Designing a nanobody against an AsnC family regulator

Our target is an AsnC family transcriptional regulator from Paracoccaceae, or possibly one domain of it. The site spans helices and neighboring loops, and mixes charged side chains with nonpolar ones.

Here is the target: MNCVFVQFRCIPGTTYDVAAAIYDREVVSELYSTSGEYDLIAKVYIPEGEDVGHYLTENLFDVPGISRTLTTMTFKAF

And here is our starting binder, a nanobody of 113 residues: DVQLVESGGGLVQPGGSLRLSCAASESISGIPEMAWYRQGPGEQRELVAVIYLSGNPLYADSVKGRFTISRDNAKNMVYLLMSNLRPEDTAVYYCNRHRRSPWGQGTQVTVSS

The two are predicted to dock like this:
Amino acid sequence: MNCVFVQFRCIPGTTYDVAAAIYDREVVSELYSTSGEYDLIAKVYIPEGEDVGHYLTENLFDVPGISRTLTTMTFKAF
Amino acid sequence: DVQLVESGGGLVQPGGSLRLSCAASESISGIPEMAWYRQGPGEQRELVAVIYLSGNPLYADSVKGRFTISRDNAKNMVYLLMSNLRPEDTAVYYCNRHRRSPWGQGTQVTVSS
């Protein structure tokens, strides 16, 4: 099963609110707050046959408070 | 599905105030975000304000300092207090949990000089 990792940068003061909204979309398997350039990281399993970009855009990227995203594709799980 | 009914719109002079109300058919106390949107003639629907379950609000730049969003989870209500209204605020206003509910009919706000 393929997954991607998505990092989210949030408008200051909104990180935990944005996290709650992201989680409510019921498409992330794991969600963590992080230090550094981004505020959150999510593990997302892409359903078979779905386009990664469309799936993420339709389900996650329109959550209010997200200012920037970075998607990391994966190839192999060990 | 949560049904949402907007009300409180009307005709107002520039500089005036108006309070919009949004009644939900089901409990909103578990909904992480509720929002107001607006759509002007021939325009796309745009986000105006968000109220998170925490009570933290987020505003579009065009309405900051003039609009106040709030929610009353006990009454299943979301409100938008609009002050210092301008002609460009003229639009149909909608309440929604961002594409997770059917859009209501909206409430028309008209600001005429």
């Amino acid at each position: 099963m393929n997954c991607v990792f998505v990092q989210f940068r949030c408008i200051p003061g909104t990180t935990y609110d944005v996290a709650a909204a992201i989680y409510d979309r019921e498409v992330v398997s794991e969600l963590y707050s992080t230090s550094g350039e981004y505020d959150l990281i999510a593990k997302v399993y892409i359903p078979e046959g779905e386009d990664v970009g469309h799936y993420l855009t339709e389900n996650l990227f329109d959550v209010p408070g997200i200012s920037r995203t970075l998607t990391t594709m994966t190839f192999k799980a060990f | 599905d949560v049904q949402l009914v907007e009300s409180g719109g009307g005709l107002v002079q520039p500089g005036g105030s108006l309070r919009l109300s949004c009644a939900a058919s089901e409990s909103i106390s578990g909904i992480p975000e509720m929002a107001w949107y607006r759509q002007g003639p021939g325009e796309q629907r745009e986000l105006v304000a968000v109220i998170y379950l925490s009570g933290n609000p987020l505003y579009a730049d065009s309405v900051k300092g003039r609009f106040t969003i709030s929610r009353d989870n006990a009454k299943n209500m979301v409100y938008l207090l609009m002050s210092n209204l301008r002609p460009e605020d003229t639009a149909v206003y909608y309440c929604n949990r961002h594409r997770r509910s059917p859009w209501g009919q909206g409430t028309q706000v008209t600001v005429s000089s």

Every structure here, and every verdict on whether a swap helps, hurts or preserves binding, is computed rather than measured. Residues are numbered sequentially along each chain, with no antibody numbering scheme. Swaps are always in the binder, and we compare each mutant with the working design, the best one so far.

1. If we introduce Y52D, what we see is far looser predicted binding. In the binder's CDR2 loop, Y52 rests against target D17 and hydrogen bonds to the backbone of target P64. The mutant has no reliable pose, but we can infer the trouble: aspartate removes the ring and brings a negative charge toward another.

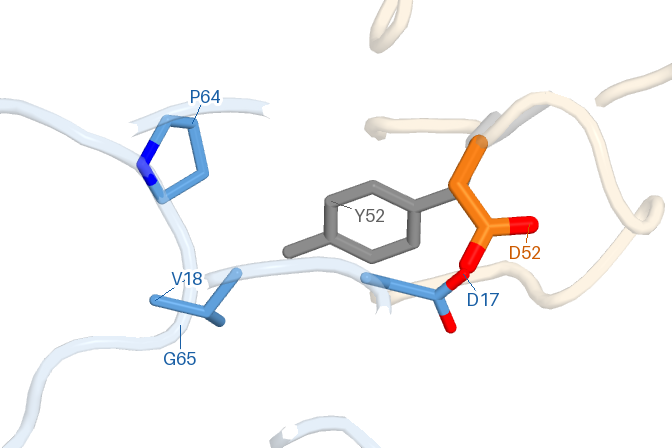
Y52D is laid onto the earlier pose near target D17 and P64, with the old side chain gray, the new one orange and target residues blue. Throughout, dashed lines are the polar contacts of just the one model drawn; the discussion ignores those that don't recur across predictions.

2. It seems that V50A, Y52E, S54N and H98Q, placed together in the working design, are highly unfavorable to predicted binding. The original residues touch target P64, D17 and D62, and no convincing complex emerges without them. Another acid at position 52 is a suspect, though we cannot separate the four swaps.

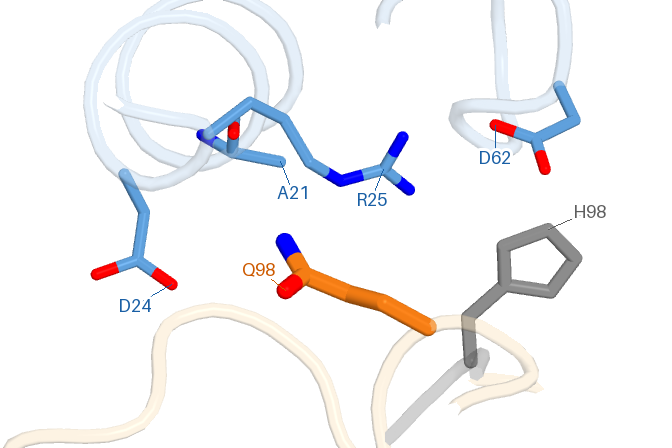
H98Q is laid onto the earlier pose near target R25 and D62.

3. Taken alone, the S54D mutant is expected to bind far less tightly than the working design. Binder S54 hydrogen bonds to target D17. The mutant cannot be placed with confidence, plausibly because a hydrogen bond donor has become an acid that repels its former partner.

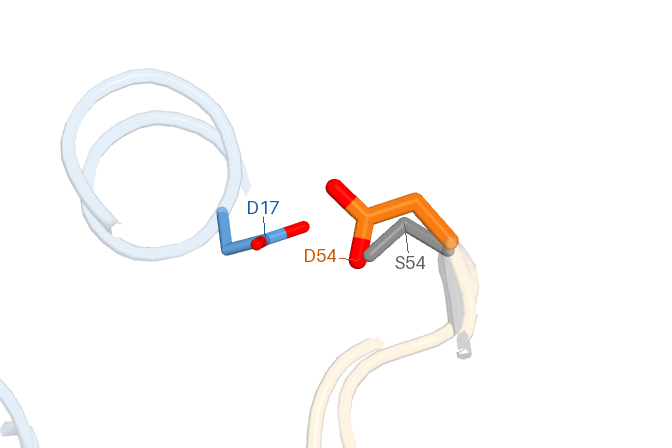
S54D is laid onto the earlier pose beside target D17.

4. Against the working design, the mutant with P32R and N56V roughly ties on predicted affinity. In CDR1, R32 keeps proline's contacts with target A20 and A21 and forms a salt bridge to target D24, while binder R97 loses its own bridge there. V56 gives up asparagine's hydrogen bonds to target D17 and the G13 backbone. Gains and losses may cancel, and we keep the starting design.

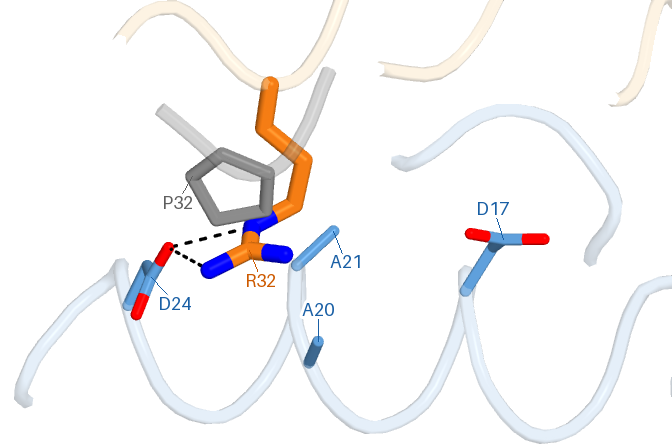
P32R is shown with target D17, A20, A21 and D24.

5. I'd call Y52N with S54Y a heavy loser for predicted binding. Both original residues contact target D17, and the mutant finds no dependable pose. A tyrosine at position 54 apparently cannot stand in for the one at 52, although either swap could be doing the damage.

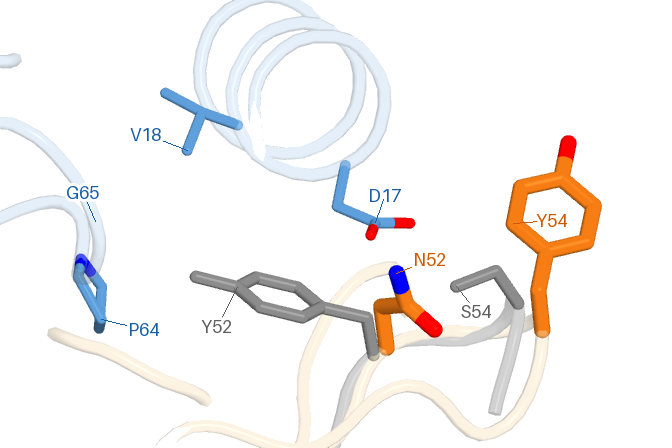
Y52N and S54Y are laid onto the earlier pose near target D17 and P64.

6. With Y52N and L58G, the modelled grip on the target loosens sharply. Binder L58 lies against target I11 and P64, so shrinking it along with Y52 probably strips away much of the packing around that proline. The new pose is too uncertain to read.

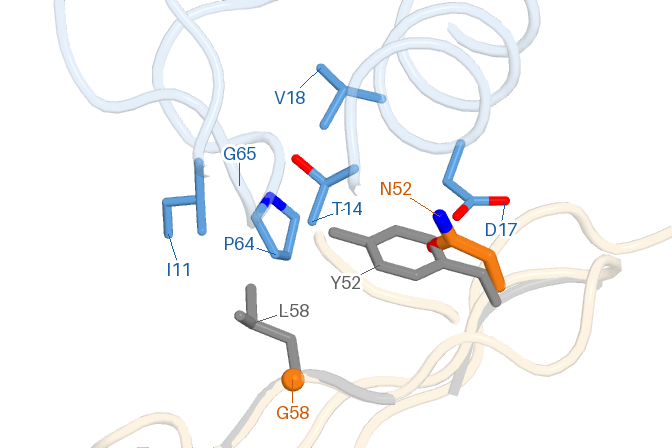
Y52N and L58G are laid onto the earlier pose near target I11, D17 and P64.

7. If we introduce E33Q, H98R, R100T and S101A, we see tighter predicted binding. Position 33 trades a salt bridge with target R25 for packing against target A21 and P64. In CDR3, position 98 leaves target D62 to lie against R25, T100 removes a positive charge near that same arginine, and position 101 has no steady contact before or after. The new packing may help, but R98 brings its own like charge close to R25, so the contacts explain this only partly. We carry all four swaps forward.

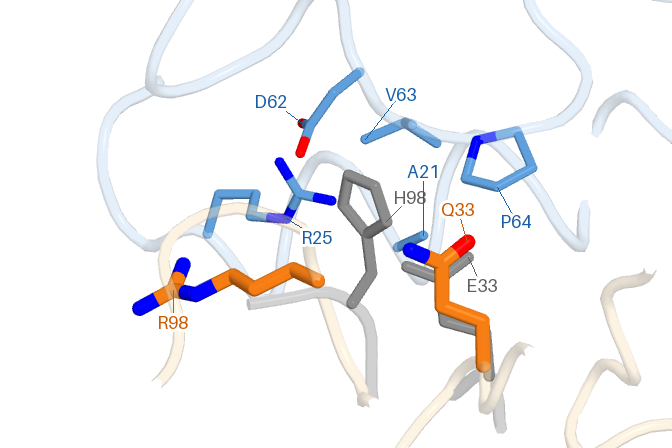
H98R and E33Q are shown with target A21, R25, D62 and P64.

8. It seems that L58D and R98L, placed in our new working design, are very unfavorable to computed binding. Here binder L58 touches target I11 and T14, and binder R98 leans on target R25. No trustworthy pose results. An acid would suit the nonpolar I11 poorly, but losing the arginine may matter too.

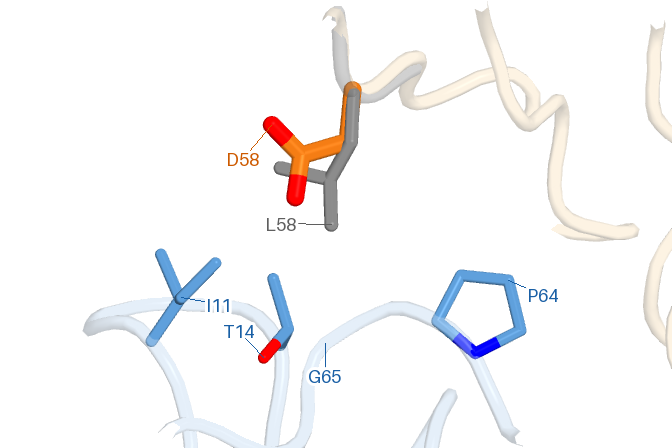
L58D is laid onto the earlier pose near target I11 and T14.

9. Taken alone, the Q33W mutant is predicted to bind more tightly than the working design. Glutamine touches target A21 and P64, whereas tryptophan keeps only P64. Other contacts go too, including binder P32 with target A20 and the bridge from binder R97 to target D24. A broad ring may suit the proline, though the contacts alone do not explain the gain. We keep W33.

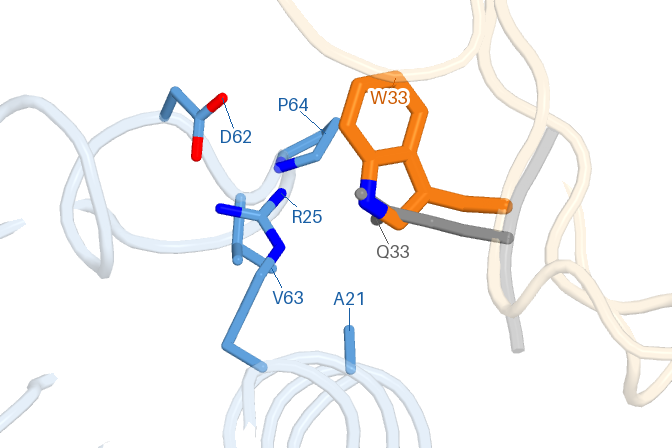
Q33W is shown with target A21, R25 and P64.

10. Against the working design, the mutant with W33R and S54E loses badly on predicted affinity. It gives up the ring on target P64 and the serine that bonds to target D17, and its placement is uncertain. Both new charges could meet repulsion, R33 from target R25 and E54 from D17.

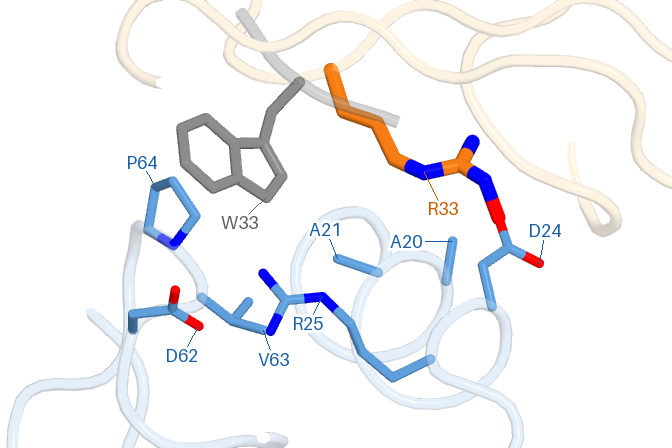
W33R is shown with target A21, D24, R25 and P64.

11. I'd call Y52W a loser for predicted binding. Tryptophan spreads over target D17, V18, V63 and P64, but lacks tyrosine's hydrogen bond to the P64 backbone. A backbone hydrogen bond from binder R99 to target D62 also disappears. Broader packing apparently does not repay those polar contacts, so Y52 stays.

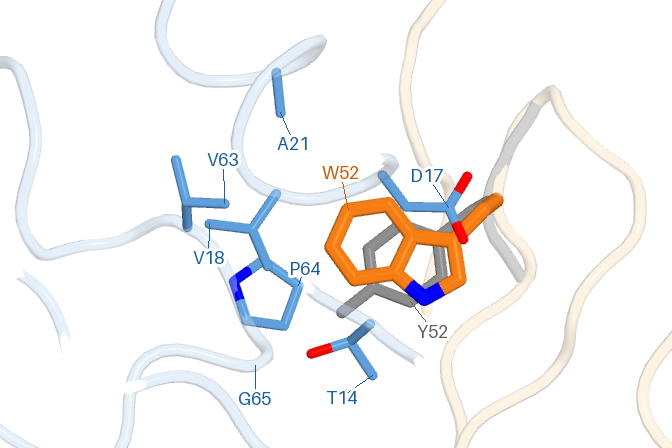
Y52W is shown with target D17, V18, V63 and P64.

12. With W33Y and R99K, the modelled grip on the target tightens. Y33 keeps target P64, reaches target A21 and hydrogen bonds to target R25, while binder P32 regains target A20. K99 only grazes target D62, where arginine both packs and makes a backbone hydrogen bond. Tyrosine's mix of ring and hydroxyl is an attractive explanation, but neither swap is tested alone. Both go forward.

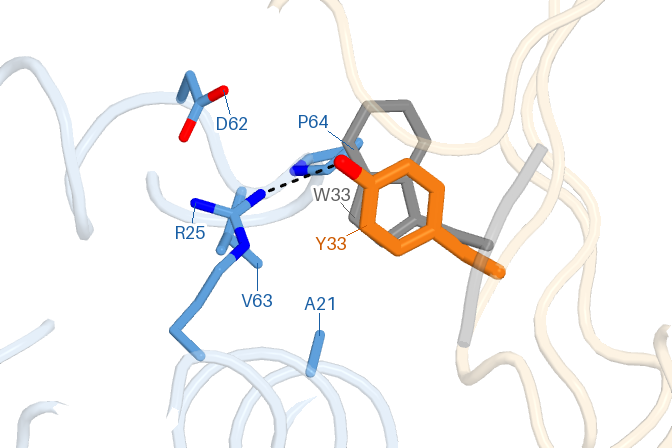
W33Y is shown with target A21, R25 and P64.

13. If we introduce Y33M and L58F, we see looser predicted binding. M33 holds on to target A21 but lets go of P64 and R25, and position 58 shifts from target I11 to P64 and G65. Binder N56 and R98 lose their hydrogen bonds to the target backbone. New salt bridges from binder R97 and R98 to target D24 seem unable to compensate.

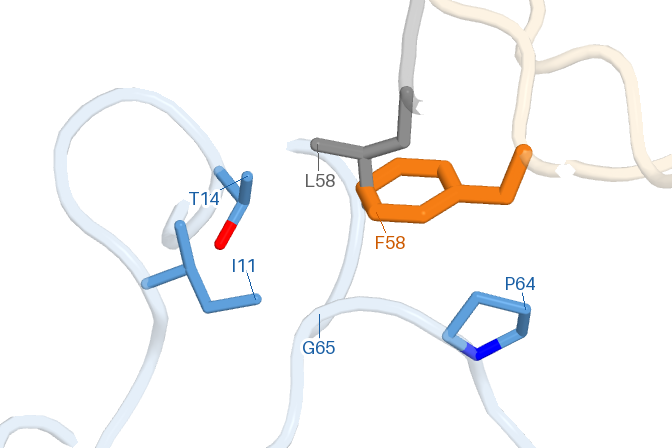
L58F is shown with target I11, P64 and G65.

14. It seems that R98Y and T100R, placed in the working design, are unfavorable to predicted binding. Binder R98 lies along target R25 and hydrogen bonds to the backbone of target E58, whereas tyrosine settles on target D62 and P64. R100 now lies against R25, perhaps paying the cost of like charges without that backbone bond in return.

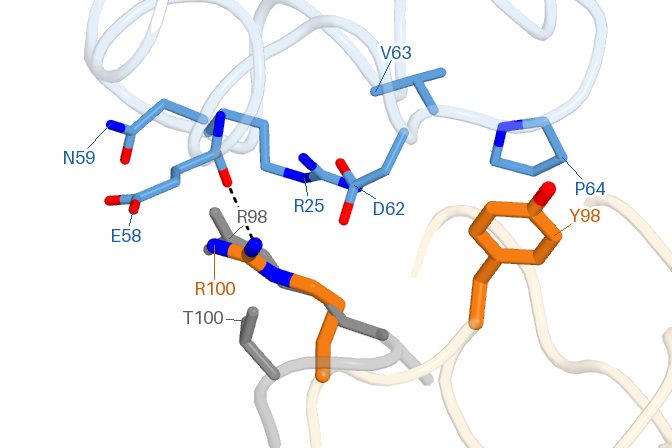
R98Y and T100R are shown with target R25, E58, D62 and P64.

15. Taken as a whole, the mutant with Y33W, Y52F, S54G and N56V is expected to bind far less tightly. Both rings still pack against the target, but G54 and V56 scarcely reach it. The hydrogen bonds these four positions make to target R25, D17 and the backbones of P64 and G13 all vanish, which suggests that they matter collectively.

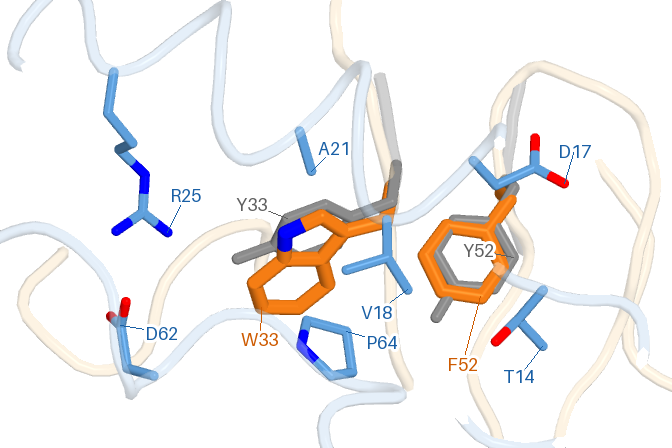
Y52F and Y33W are shown with target T14, D17, R25 and P64.

16. Against the working design, the mutant with S54N and R98L loses heavily on predicted affinity. N54 still hydrogen bonds to target D17, while L98 leaves target R25 and the E58 backbone for target D62. Losing arginine's contacts is a plausible cause, though the larger side chain at 54 may contribute.

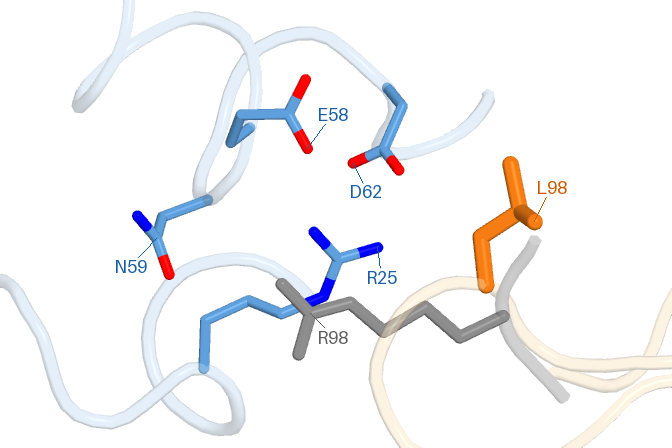
R98L is shown with target R25, E58 and D62.

Our best design is therefore mutant 12, which is predicted to bind far better than the start and has a confidently modelled interface. Relative to the start, it carries E33Y, H98R, R99K, R100T and S101A.

Here is its sequence: DVQLVESGGGLVQPGGSLRLSCAASESISGIPYMAWYRQGPGEQRELVAVIYLSGNPLYADSVKGRFTISRDNAKNMVYLLMSNLRPEDTAVYYCNRRKTAPWGQGTQVTVSS

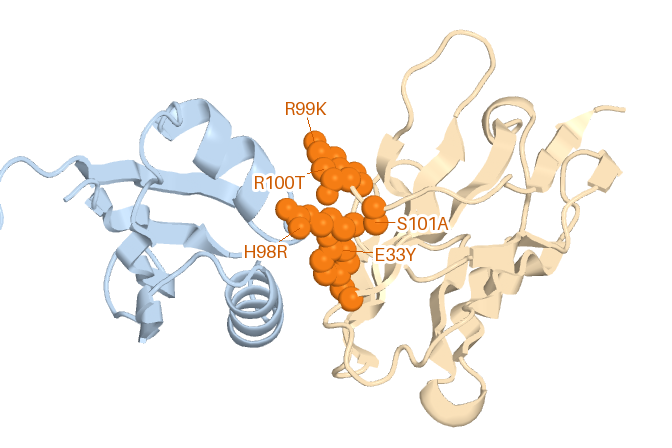
The final complex shows the target in pale blue, the binder in pale orange and the side chains that differ from the start as orange spheres.

So what does this target want from a binder? The predictions favor a CDR2 that surrounds target D17 with neutral, hydrogen bonding side chains. Binder Y52 packs there and bonds to the target's P64 backbone, while binder S54 and N56 bond to D17 itself. Nonpolar support comes from binder V50 on target P64, L58 on target I11 and P32 on the helix bearing target A20 and A21.

At binder position 33 they favor an aromatic ring against target P64, with tyrosine also reaching A21 and R25. At position 98 they appear to favor arginine, which reaches the target's E58 backbone despite the nearby positive charge, although that position only ever changes alongside others.

They disfavor acids at binder positions 52 and 54, and possibly 58, as well as swaps that buy broader packing at the price of hydrogen bonds. Nor does a new salt bridge to target D24 guarantee better predicted binding when hydrogen bonds are lost elsewhere.